# An antibody Fv against YopX, mutation by mutation

The surface at issue here was a patch of the YopX protein where strands, short helices and loops came together. It offered a cluster of aromatic side chains, flanked by charged and polar residues, and an antibody Fv was modelled over it. Every structure and outcome that follows was a prediction, with no binding measurement behind it.

Target sequence: MNDTSFRAWHIEREWMYEVTSINFKTETLTIEYDEMSERAPMKDVTLLPFTGLTDKAGRRIYVGDIVECVFEPWETAYTSRVHISNGSVMFGPFLAKRVFDNNQFVDVIGNAFEHPERLNKNKDDEVDACQKS

Starting design: VH: EVQLVESGGGLVQPGGSLRLSCAASGFTISSYEMHWVRQAPGKGLEWVASIYASSGSTSYADSVKGRFTISADTSKNTAYLQMNSLRAEDTAVYYCARVDPLFSDGQPSFTIIYWGQGTLVTVSS VL: DIQMTQSPSSLSASVGDRVTITCRASQSIYNFLAWYQQKPGKAPKLLIYSASSLQSGVPSRFSGSRSGTDFTLTISSLQPEDFATYYCQQNLPTSYTFGQGTKVEIK

Modelled complex:
Amino acid sequence: MNDTSFRAWHIEREWMYEVTSINFKTETLTIEYDEMSERAPMKDVTLLPFTGLTDKAGRRIYVGDIVECVFEPWETAYTSRVHISNGSVMFGPFLAKRVFDNNQFVDVIGNAFEHPERLNKNKDDEVDACQKS
Amino acid sequence: EVQLVESGGGLVQPGGSLRLSCAASGFTISSYEMHWVRQAPGKGLEWVASIYASSGSTSYADSVKGRFTISADTSKNTAYLQMNSLRAEDTAVYYCARVDPLFSDGQPSFTIIYWGQGTLVTVSS
Amino acid sequence: DIQMTQSPSSLSASVGDRVTITCRASQSIYNFLAWYQQKPGKAPKLLIYSASSLQSGVPSRFSGSRSGTDFTLTISSLQPEDFATYYCQQNLPTSYTFGQGTKVEIK
Repeated sequence: MNDTSFRAWHIEREWMYEVTSINFKTETLTIEYDEMSERAPMKDVTLLPFTGLTDKAGRRIYVGDIVECVFEPWETAYTSRVHISNGSVMFGPFLAKRVFDNNQFVDVIGNAFEHPERLNKNKDDEVDACQKS
Repeated sequence: EVQLVESGGGLVQPGGSLRLSCAASGFTISSYEMHWVRQAPGKGLEWVASIYASSGSTSYADSVKGRFTISADTSKNTAYLQMNSLRAEDTAVYYCARVDPLFSDGQPSFTIIYWGQGTLVTVSS
Repeated sequence: DIQMTQSPSSLSASVGDRVTITCRASQSIYNFLAWYQQKPGKAPKLLIYSASSLQSGVPSRFSGSRSGTDFTLTISSLQPEDFATYYCQQNLPTSYTFGQGTKVEIK
């Protein structure tokens, strides 16, 4: 529950890494993939924090993830991008807490960086656009 | 076949308490989000409170926070509204409602479809 | 809570007229807006959900639209049975506020 962890999307490489350390003084981090580990400038990545929430399979849910939310009684599903708004974890337009309270199962099915095709673009545009007005 | 029947309304003095009941039939409330909505005489609709019956998670309008409590008893298939510290402005017909997820473009809208007949609460000296 | 400002508060129209009712949300509610019709002595009836989706069994003369935080209910050709009060409701959890209503009177 109280773990703090991050993933890092390397902007130029277009690749997702695990983060094993962050040095705020030097503004660098250690990124890791498949036993390869290196230091990178923080400016080279998009840092994606763990939300503190897990899906039905116990997978950690990170900012930028795409989740599928299933209404078990209705046997229907929808997808949303995970983000933070005003300190709250959001699945698209919904508070993540309300998704779990409404007896919905949550599955991480990808993220907006590696799998942009799995997300409804119009819903993302509406979320981002509302913050500009 | 879905039916919601409110009861427990009546005359009460300011500062008093009253408990409303919403008996549901034709479905099991544990699978649904239940609402209370009120309408003062000659006035518009005002949402009051909601509960996700399975989790017991609740939400309230600012006008009633701290005074009203929504609850559900799944064994009796009944939702409740406990109203404390009543004021004259609480005078209204109180409707119980069931919310369904209605989908548009693959996204749910949590929408009231079914309403009860309402029960009148009068708060008067 | 999110405020819903509905206008006009009342209007009079003739059978066959095009009627437009608007609601404005005090902040973004995306498309989470429903429209209800209420006749005297009855509980409300759902017309439109998700801003523009027509509920089953509702005549096609009813339509809804959204522009930003402004929402519109349109009755393309008013019928005698459309005499009623109309309400918008935003239904983005965790609040569910109604507009103050619009009374439509048939001349």

Binder residues carry the prefix H: or L: for the heavy or light chain, numbered sequentially along each, and residues without a prefix belong to the target. At the start, CDR-H3 lay across Phe71, Trp74, Tyr78 and Phe94, CDR-H2 met Arg98, Asp101 and Asn102, and the light chain reached from Pro93 to Glu126 and Val127. Each mutant was made from the best design so far, the incumbent, and compared with it.

## 1. H:S59Q

With H:S59Q, computed binding went down sharply. H:Ser59, in CDR-H2, had hydrogen-bonded to Arg98. Glutamine can make such bonds too, but its longer side chain may not have fitted the space. The mutant had no reliable placement on the target, so its contacts could not be read.

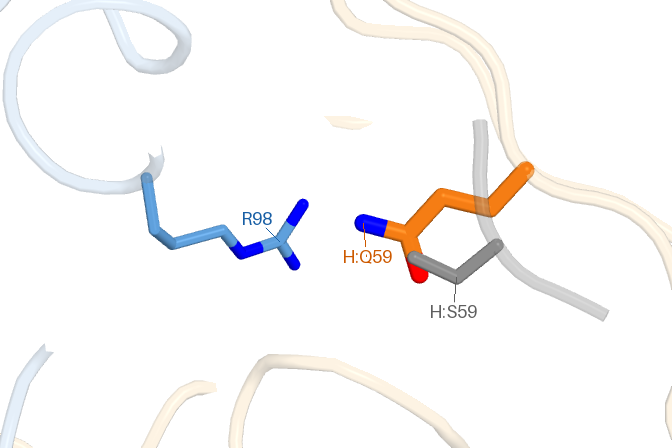
H:S59Q is shown beside Arg98, with the old side chain in gray, the new one in orange and the target in blue. In every panel, a dashed line is a polar contact in that particular model; the text goes by what most predictions agree on, which may be fewer bonds.

## 2. H:S59W/H:D105Q

Computed binding also went down for H:S59W/H:D105Q, and the model could not settle on a complex. A bulky indole replaced the serine beside Arg98, while CDR-H3 lost the charge of H:Asp105, which had only grazed Asn120. Crowding at H:59 would fit both mutants at that position, though the second mutation could have contributed.

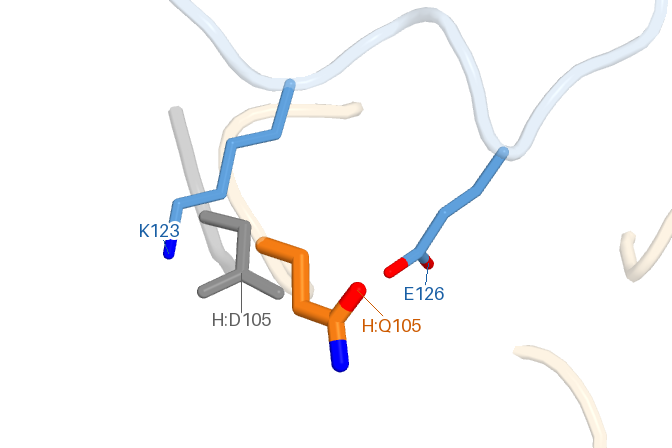
H:D105Q is shown with Lys123 and Glu126.

## 3. H:S55V/H:G106P

The pair H:S55V/H:G106P sent computed binding far down, leaving no trustworthy structure. H:Ser55 in CDR-H2 had rested on Asp101 and hydrogen-bonded to its backbone, a bond that valine's side chain cannot make. H:Gly106 had merely brushed Tyr78, but proline may have restricted the shape of CDR-H3. Either could have been responsible.

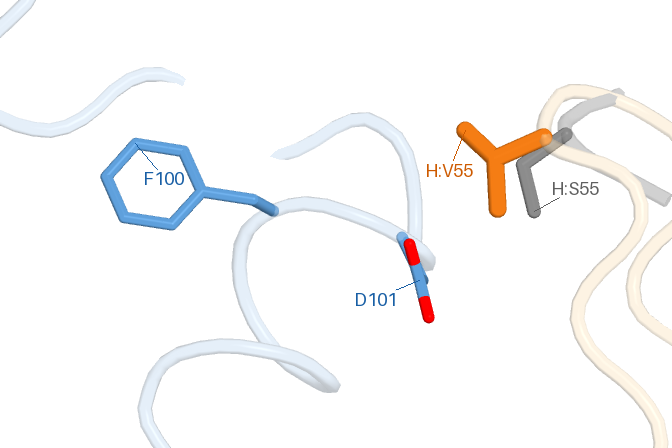
H:S55V, laid onto the earlier design's pose, is shown with Phe100 and Asp101.

## 4. H:P101D/L:P93L

For H:P101D/L:P93L, computed binding went down, and the binder's position became uncertain. H:Pro101 in CDR-H3 had sat against Phe71 and Trp74, and a charged aspartate was probably a poor partner for those rings. L:Pro93 in CDR-L3 had hardly touched Phe94, although removing a proline can alter a loop. The starting design remained the incumbent.

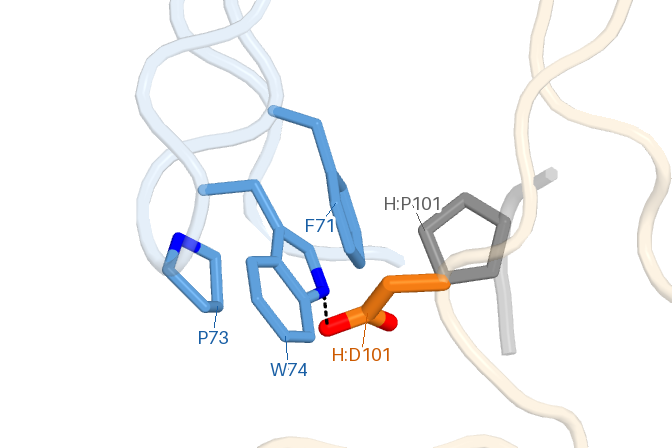
H:P101D is shown with Phe71, Pro73 and Trp74.

## 5. L:Y30I

With L:Y30I, computed binding went up. In CDR-L1, the tyrosine had lain against Pro93, Glu126 and Val127. Isoleucine gave up Pro93, kept the others and reached Cys130, suggesting that a compact, branched hydrocarbon suited this helix better.

The heavy chain adjusted too. H:Phe110 met Arg98, and the hydrogen bond from H:Ser55 moved off the backbone of Asp101 while staying on that residue. H:Ser57 stopped packing against Asp101, and H:Ser59 lost its bond to Arg98. This mutant became the incumbent.

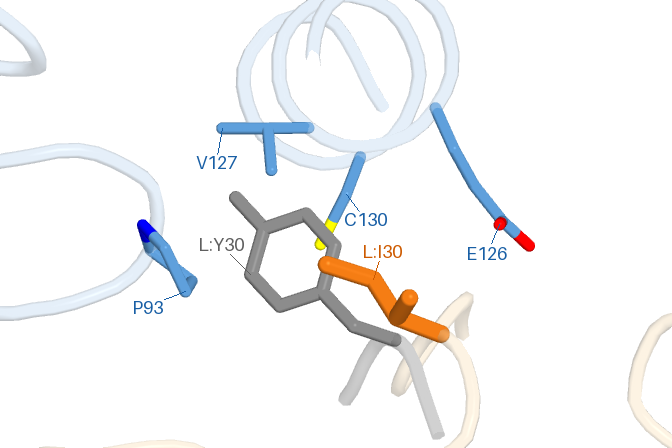
L:Y30I is shown with Pro93, Glu126, Val127 and Cys130.

## 6. L:P93N

L:P93N left computed binding essentially level. The proline, by now resting on Phe94, gave way to an asparagine that only skimmed Pro93 and Arg98. Elsewhere, H:Glu33 gained a hydrogen bond to Asn102 and L:Thr94 settled against Arg98, while H:Phe103 left Tyr78. Gains and losses may have cancelled, and the mutation was not kept.

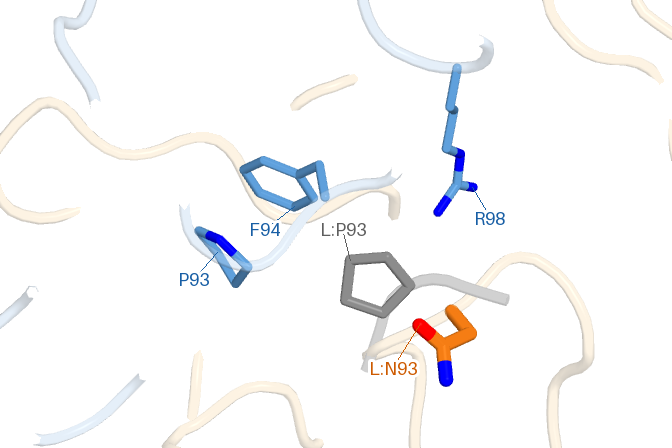
L:P93N is shown with the target's Pro93, Phe94 and Arg98.

## 7. H:E33Y/H:F103L

Computed binding went down steeply with H:E33Y/H:F103L, for which no dependable complex emerged. In the incumbent, H:Glu33 of CDR-H1 formed a salt bridge with Arg98, and H:Phe103 of CDR-H3 covered Phe71, Thr76 and Tyr78. The mutant gave up both a complementary charge and a flat ring suited to those strands, so the loss could not be assigned to either alone.

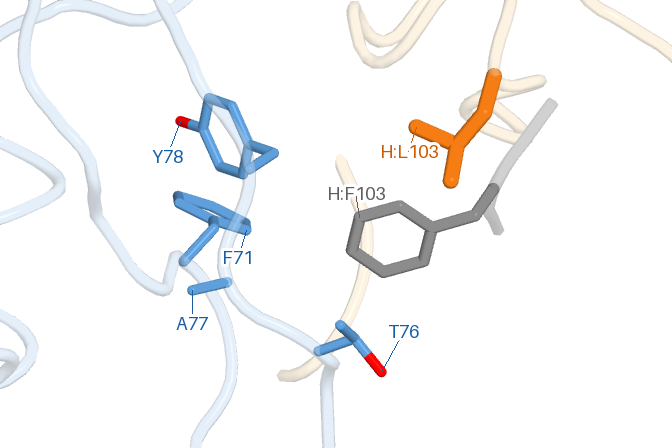
H:F103L is shown with Phe71, Thr76, Ala77 and Tyr78.

## 8. H:S57G/L:F32W

H:S57G/L:F32W likewise drove computed binding far down, with no convincing placement. Glycine removed the CDR-H2 hydroxyl at a position that had hydrogen-bonded to Lys97 and Asp101. In CDR-L1, tryptophan enlarged a ring that already fitted against Pro93 and Phe94. Lost polar contacts and crowding were both plausible causes.

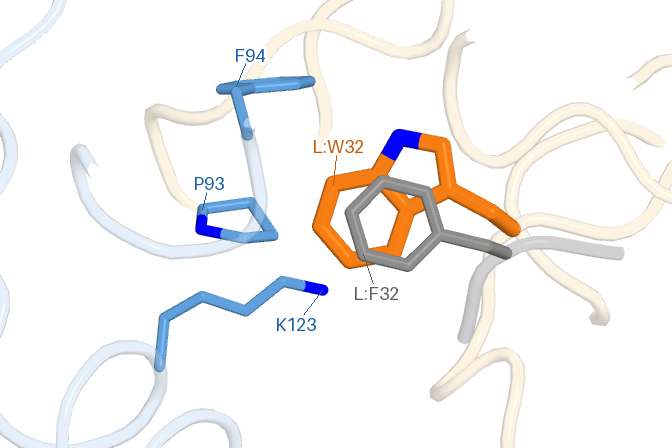
L:F32W is shown with Pro93, Phe94 and Lys123.

## 9. H:Y52F/L:P93N

Under H:Y52F/L:P93N, computed binding went up. H:Tyr52 in CDR-H2 had hydrogen-bonded to Arg98 and packed against Arg98, Asp101 and Asn102. Phenylalanine kept that packing without the bond. L:Asn93 again let go of Phe94 and just grazed Arg98, and L:Thr94 again moved against Arg98.

Since L:P93N alone had made little difference to the same incumbent, the gain probably came from H:Y52F or from the combination. The ring seemed to matter more than its hydroxyl. Both mutations were carried forward.

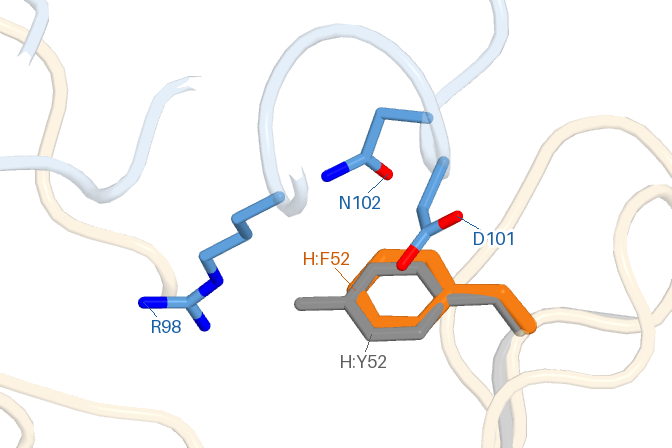
H:Y52F is shown with Arg98, Asp101 and Asn102.

## 10. H:F110L

Computed binding hardly moved with H:F110L. In CDR-H3, the phenylalanine had touched Phe71, Phe94 and Arg98, and leucine held on to all but Phe94. A smaller hydrophobic side chain was apparently adequate here, but it brought no advantage, and the incumbent stood.

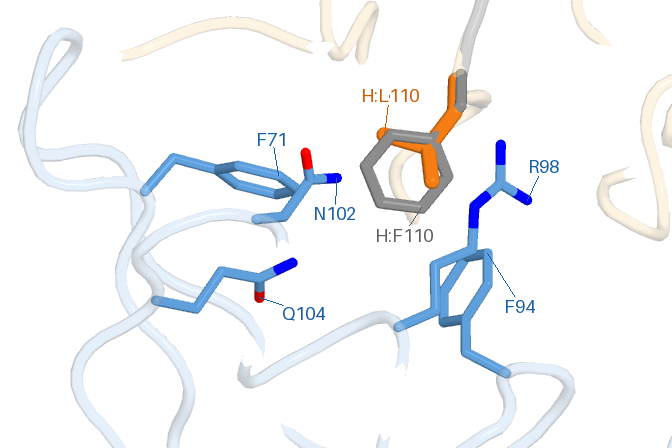
H:F110L is shown with Phe71, Phe94, Arg98, Asn102 and Gln104.

## 11. H:S104A/H:F110W

The mutant H:S104A/H:F110W took computed binding up. H:Ala104, like the serine before it, made only glancing contact with Lys123. H:Trp110 kept Phe71, Phe94 and Arg98 and extended to Asn102 and Gln104, spanning the aromatic cluster and its polar rim. That wider coverage made the indole the likelier source of the gain, although neither mutation was tested alone. Both entered the new incumbent.

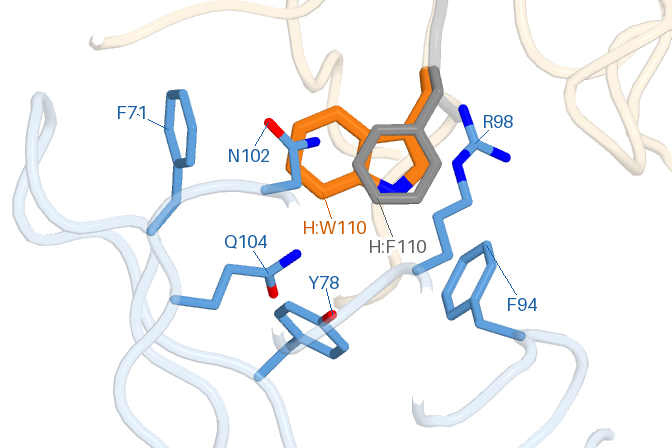
H:F110W is shown with Phe71, Tyr78, Phe94, Arg98, Asn102 and Gln104.

## 12. H:E33H

On its own, H:E33H brought computed binding down heavily, and the complex could no longer be modelled with confidence. Histidine, largely neutral, could not replace the salt bridge from H:Glu33 to Arg98. Together with the earlier tyrosine mutant, this suggested a need for negative charge here, though both rings might also have been a poor fit.

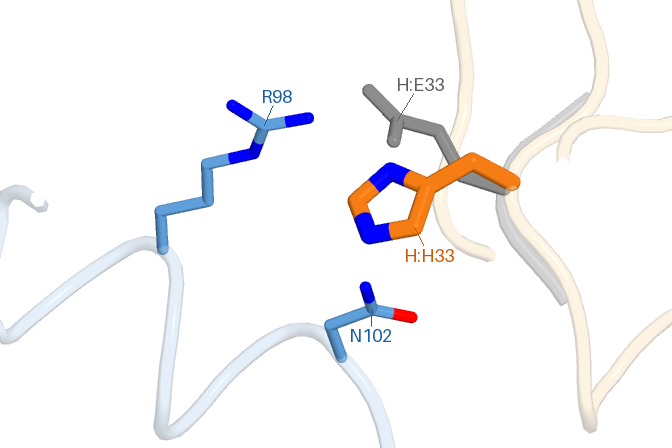
H:E33H, laid onto the earlier design's pose, is shown with Arg98 and Asn102.

## 13. H:Y32S

Computed binding went down with H:Y32S. In the incumbent, H:Tyr32 of CDR-H1 leaned on Phe71 and hydrogen-bonded to Trp74. Serine made no lasting contact with the target. It still had a hydroxyl, but presumably lacked the reach and surface that the ring had supplied.

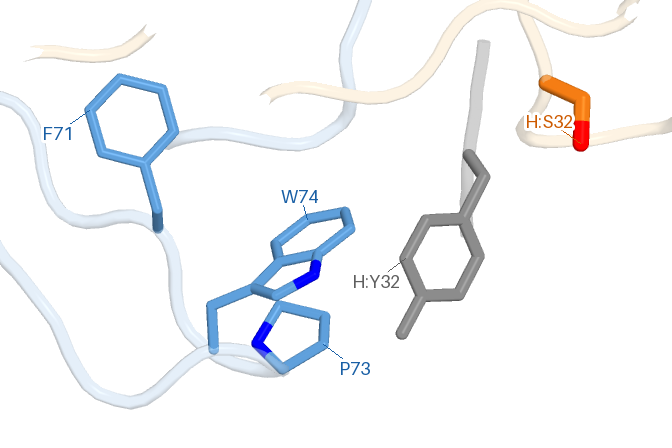
H:Y32S is shown with Phe71, Pro73 and Trp74.

## 14. H:F52M/L:L92W

For H:F52M/L:L92W, computed binding went down by a wide margin. H:Met52 stayed on Asp101 and Asn102 but lost Arg98. In CDR-L3, L:Leu92 had scarcely met Pro93 and Arg98, whereas tryptophan hydrogen-bonded to the backbone of Pro93.

New packing appeared between H:Ser57 and Asp101, L:Ile30 and Pro93, and L:Tyr96 and Arg98. However, H:Ser55 lost its hold on Asp101, and H:Ser57 its bond to Lys97. Losing the ring may have loosened CDR-H2, or the tryptophan may have shifted the binder. Either way, the new contacts did not compensate.

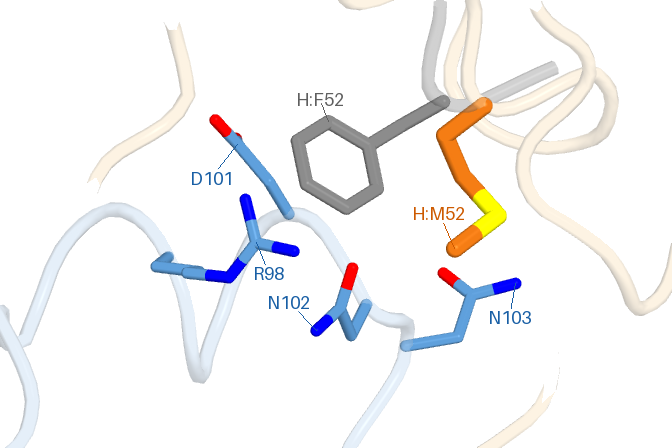
H:F52M is shown with Arg98, Asp101, Asn102 and Asn103.

## 15. H:S30G/H:Y32I

A pair in CDR-H1, H:S30G/H:Y32I, sent computed binding a long way down. The backbone of H:Ser30 had hydrogen-bonded to Asn103, but glycine kept no stable contact, perhaps because it made the loop more flexible. H:Ile32 touched Trp74 without the tyrosine's hydrogen bond or its contact with Phe71.

H:Ser31 also left Pro73, H:Ser55 stopped packing on Asp101, and H:Phe103 traded Tyr78 for Phe71. The disturbance thus spread beyond the loop, and either mutation could have contributed.

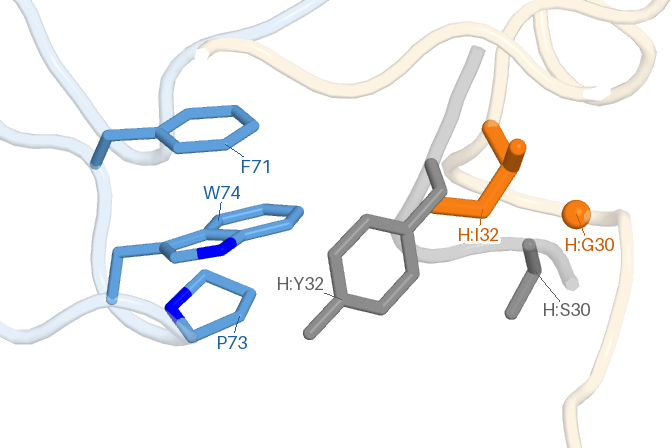
H:Y32I and H:S30G are shown with Phe71, Pro73 and Trp74.

## 16. H:Q107D/H:W110L

Computed binding went far down for H:Q107D/H:W110L, which yielded no reliable structure. H:Gln107 in CDR-H3 had lain against Pro93 and Phe94, a nonpolar spot unlikely to welcome a carboxylate. Leucine at H:110 could hardly match the indole's spread. It had earlier done about as well as phenylalanine, however, so the aspartate may have accounted for part of the drop.

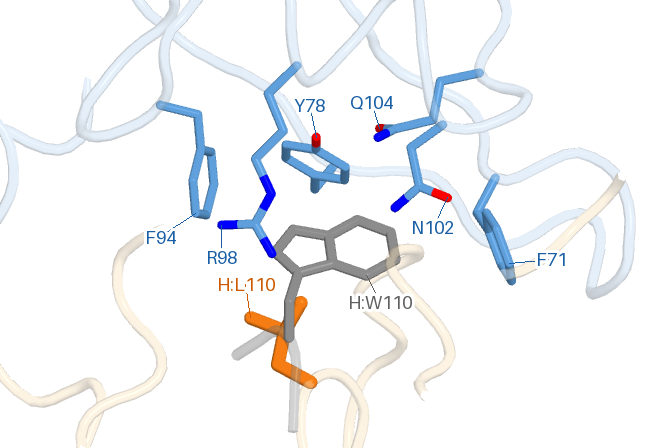
H:W110L, laid onto the earlier design's pose, is shown with Phe71, Tyr78, Phe94, Arg98, Asn102 and Gln104.

## 17. H:Y32R/H:S55T

With H:Y32R/H:S55T, computed binding went down. H:Thr55 preserved both the hydrogen bond and the packing with Asp101. H:Arg32 lay against Trp74 but lost the bond to it and the contact with Phe71, while H:Ser31 slipped off Pro73 and H:Trp110 off Gln104. Arginine was the likelier cause, since serine and isoleucine had also failed to reproduce the tyrosine's contacts.

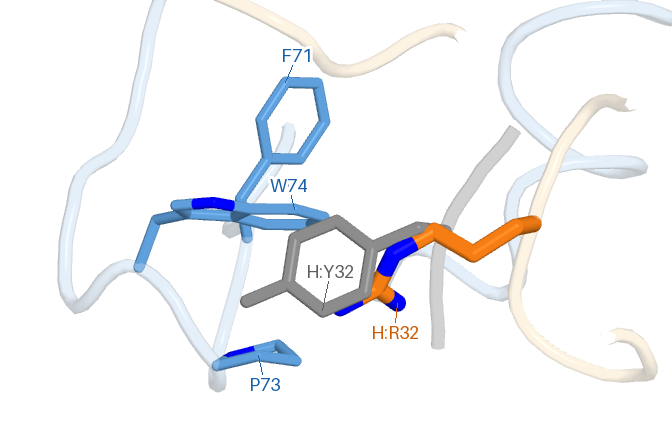
H:Y32R is shown with Phe71, Pro73 and Trp74.

## What the target asked of a binder

The best design was mutant 11, which carried H:Y52F/H:S104A/H:F110W/L:Y30I/L:P93N. Its computed binding was far above that of the starting design, and its interface was predicted with confidence.

Final design: VH: EVQLVESGGGLVQPGGSLRLSCAASGFTISSYEMHWVRQAPGKGLEWVASIFASSGSTSYADSVKGRFTISADTSKNTAYLQMNSLRAEDTAVYYCARVDPLFADGQPSWTIIYWGQGTLVTVSS VL: DIQMTQSPSSLSASVGDRVTITCRASQSIINFLAWYQQKPGKAPKLLIYSASSLQSGVPSRFSGSRSGTDFTLTISSLQPEDFATYYCQQNLNTSYTFGQGTKVEIK

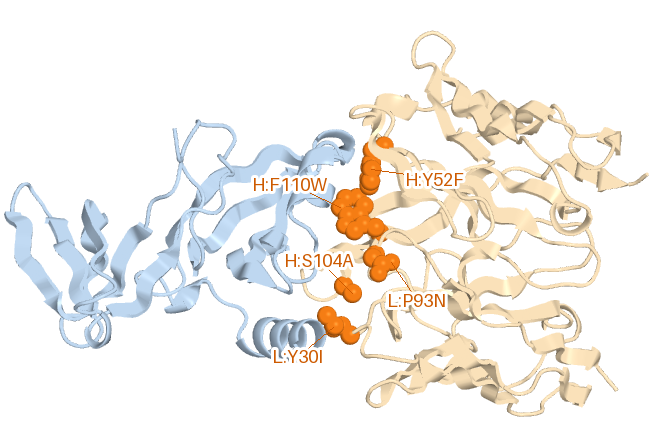
The whole final complex is shown with the target in pale blue, the binder in pale orange and the side chains that differ from the start as orange spheres.

Over the aromatic cluster, the predictions favored rings. H:Tyr32 served Phe71 and Trp74, and H:Trp110 stretched from Phe71 and Phe94 to Asn102 and Gln104. Around them, H:Pro101, H:Phe103, H:Pro108 and L:Phe32 completed the nonpolar cover, though none was varied alone.

Around Arg98, they favored an acidic H:Glu33 and a plain aromatic H:Phe52, with small hydroxyl side chains at H:55 and H:57 for Asp101 and Lys97. On the helix bearing Val127 and Cys130, they preferred the compact L:Ile30 to tyrosine, beside the salt bridge from framework L:Arg66 to Glu126.

The predictions argued against replacing H:Glu33 or H:Tyr32 and against enlarging H:Ser59. More tentatively, because the evidence came from paired mutations, they disfavored glycine in place of the contacting serines, extra bulk at L:32 or L:92, and acidic side chains at H:101 or H:107, against the target's nonpolar face.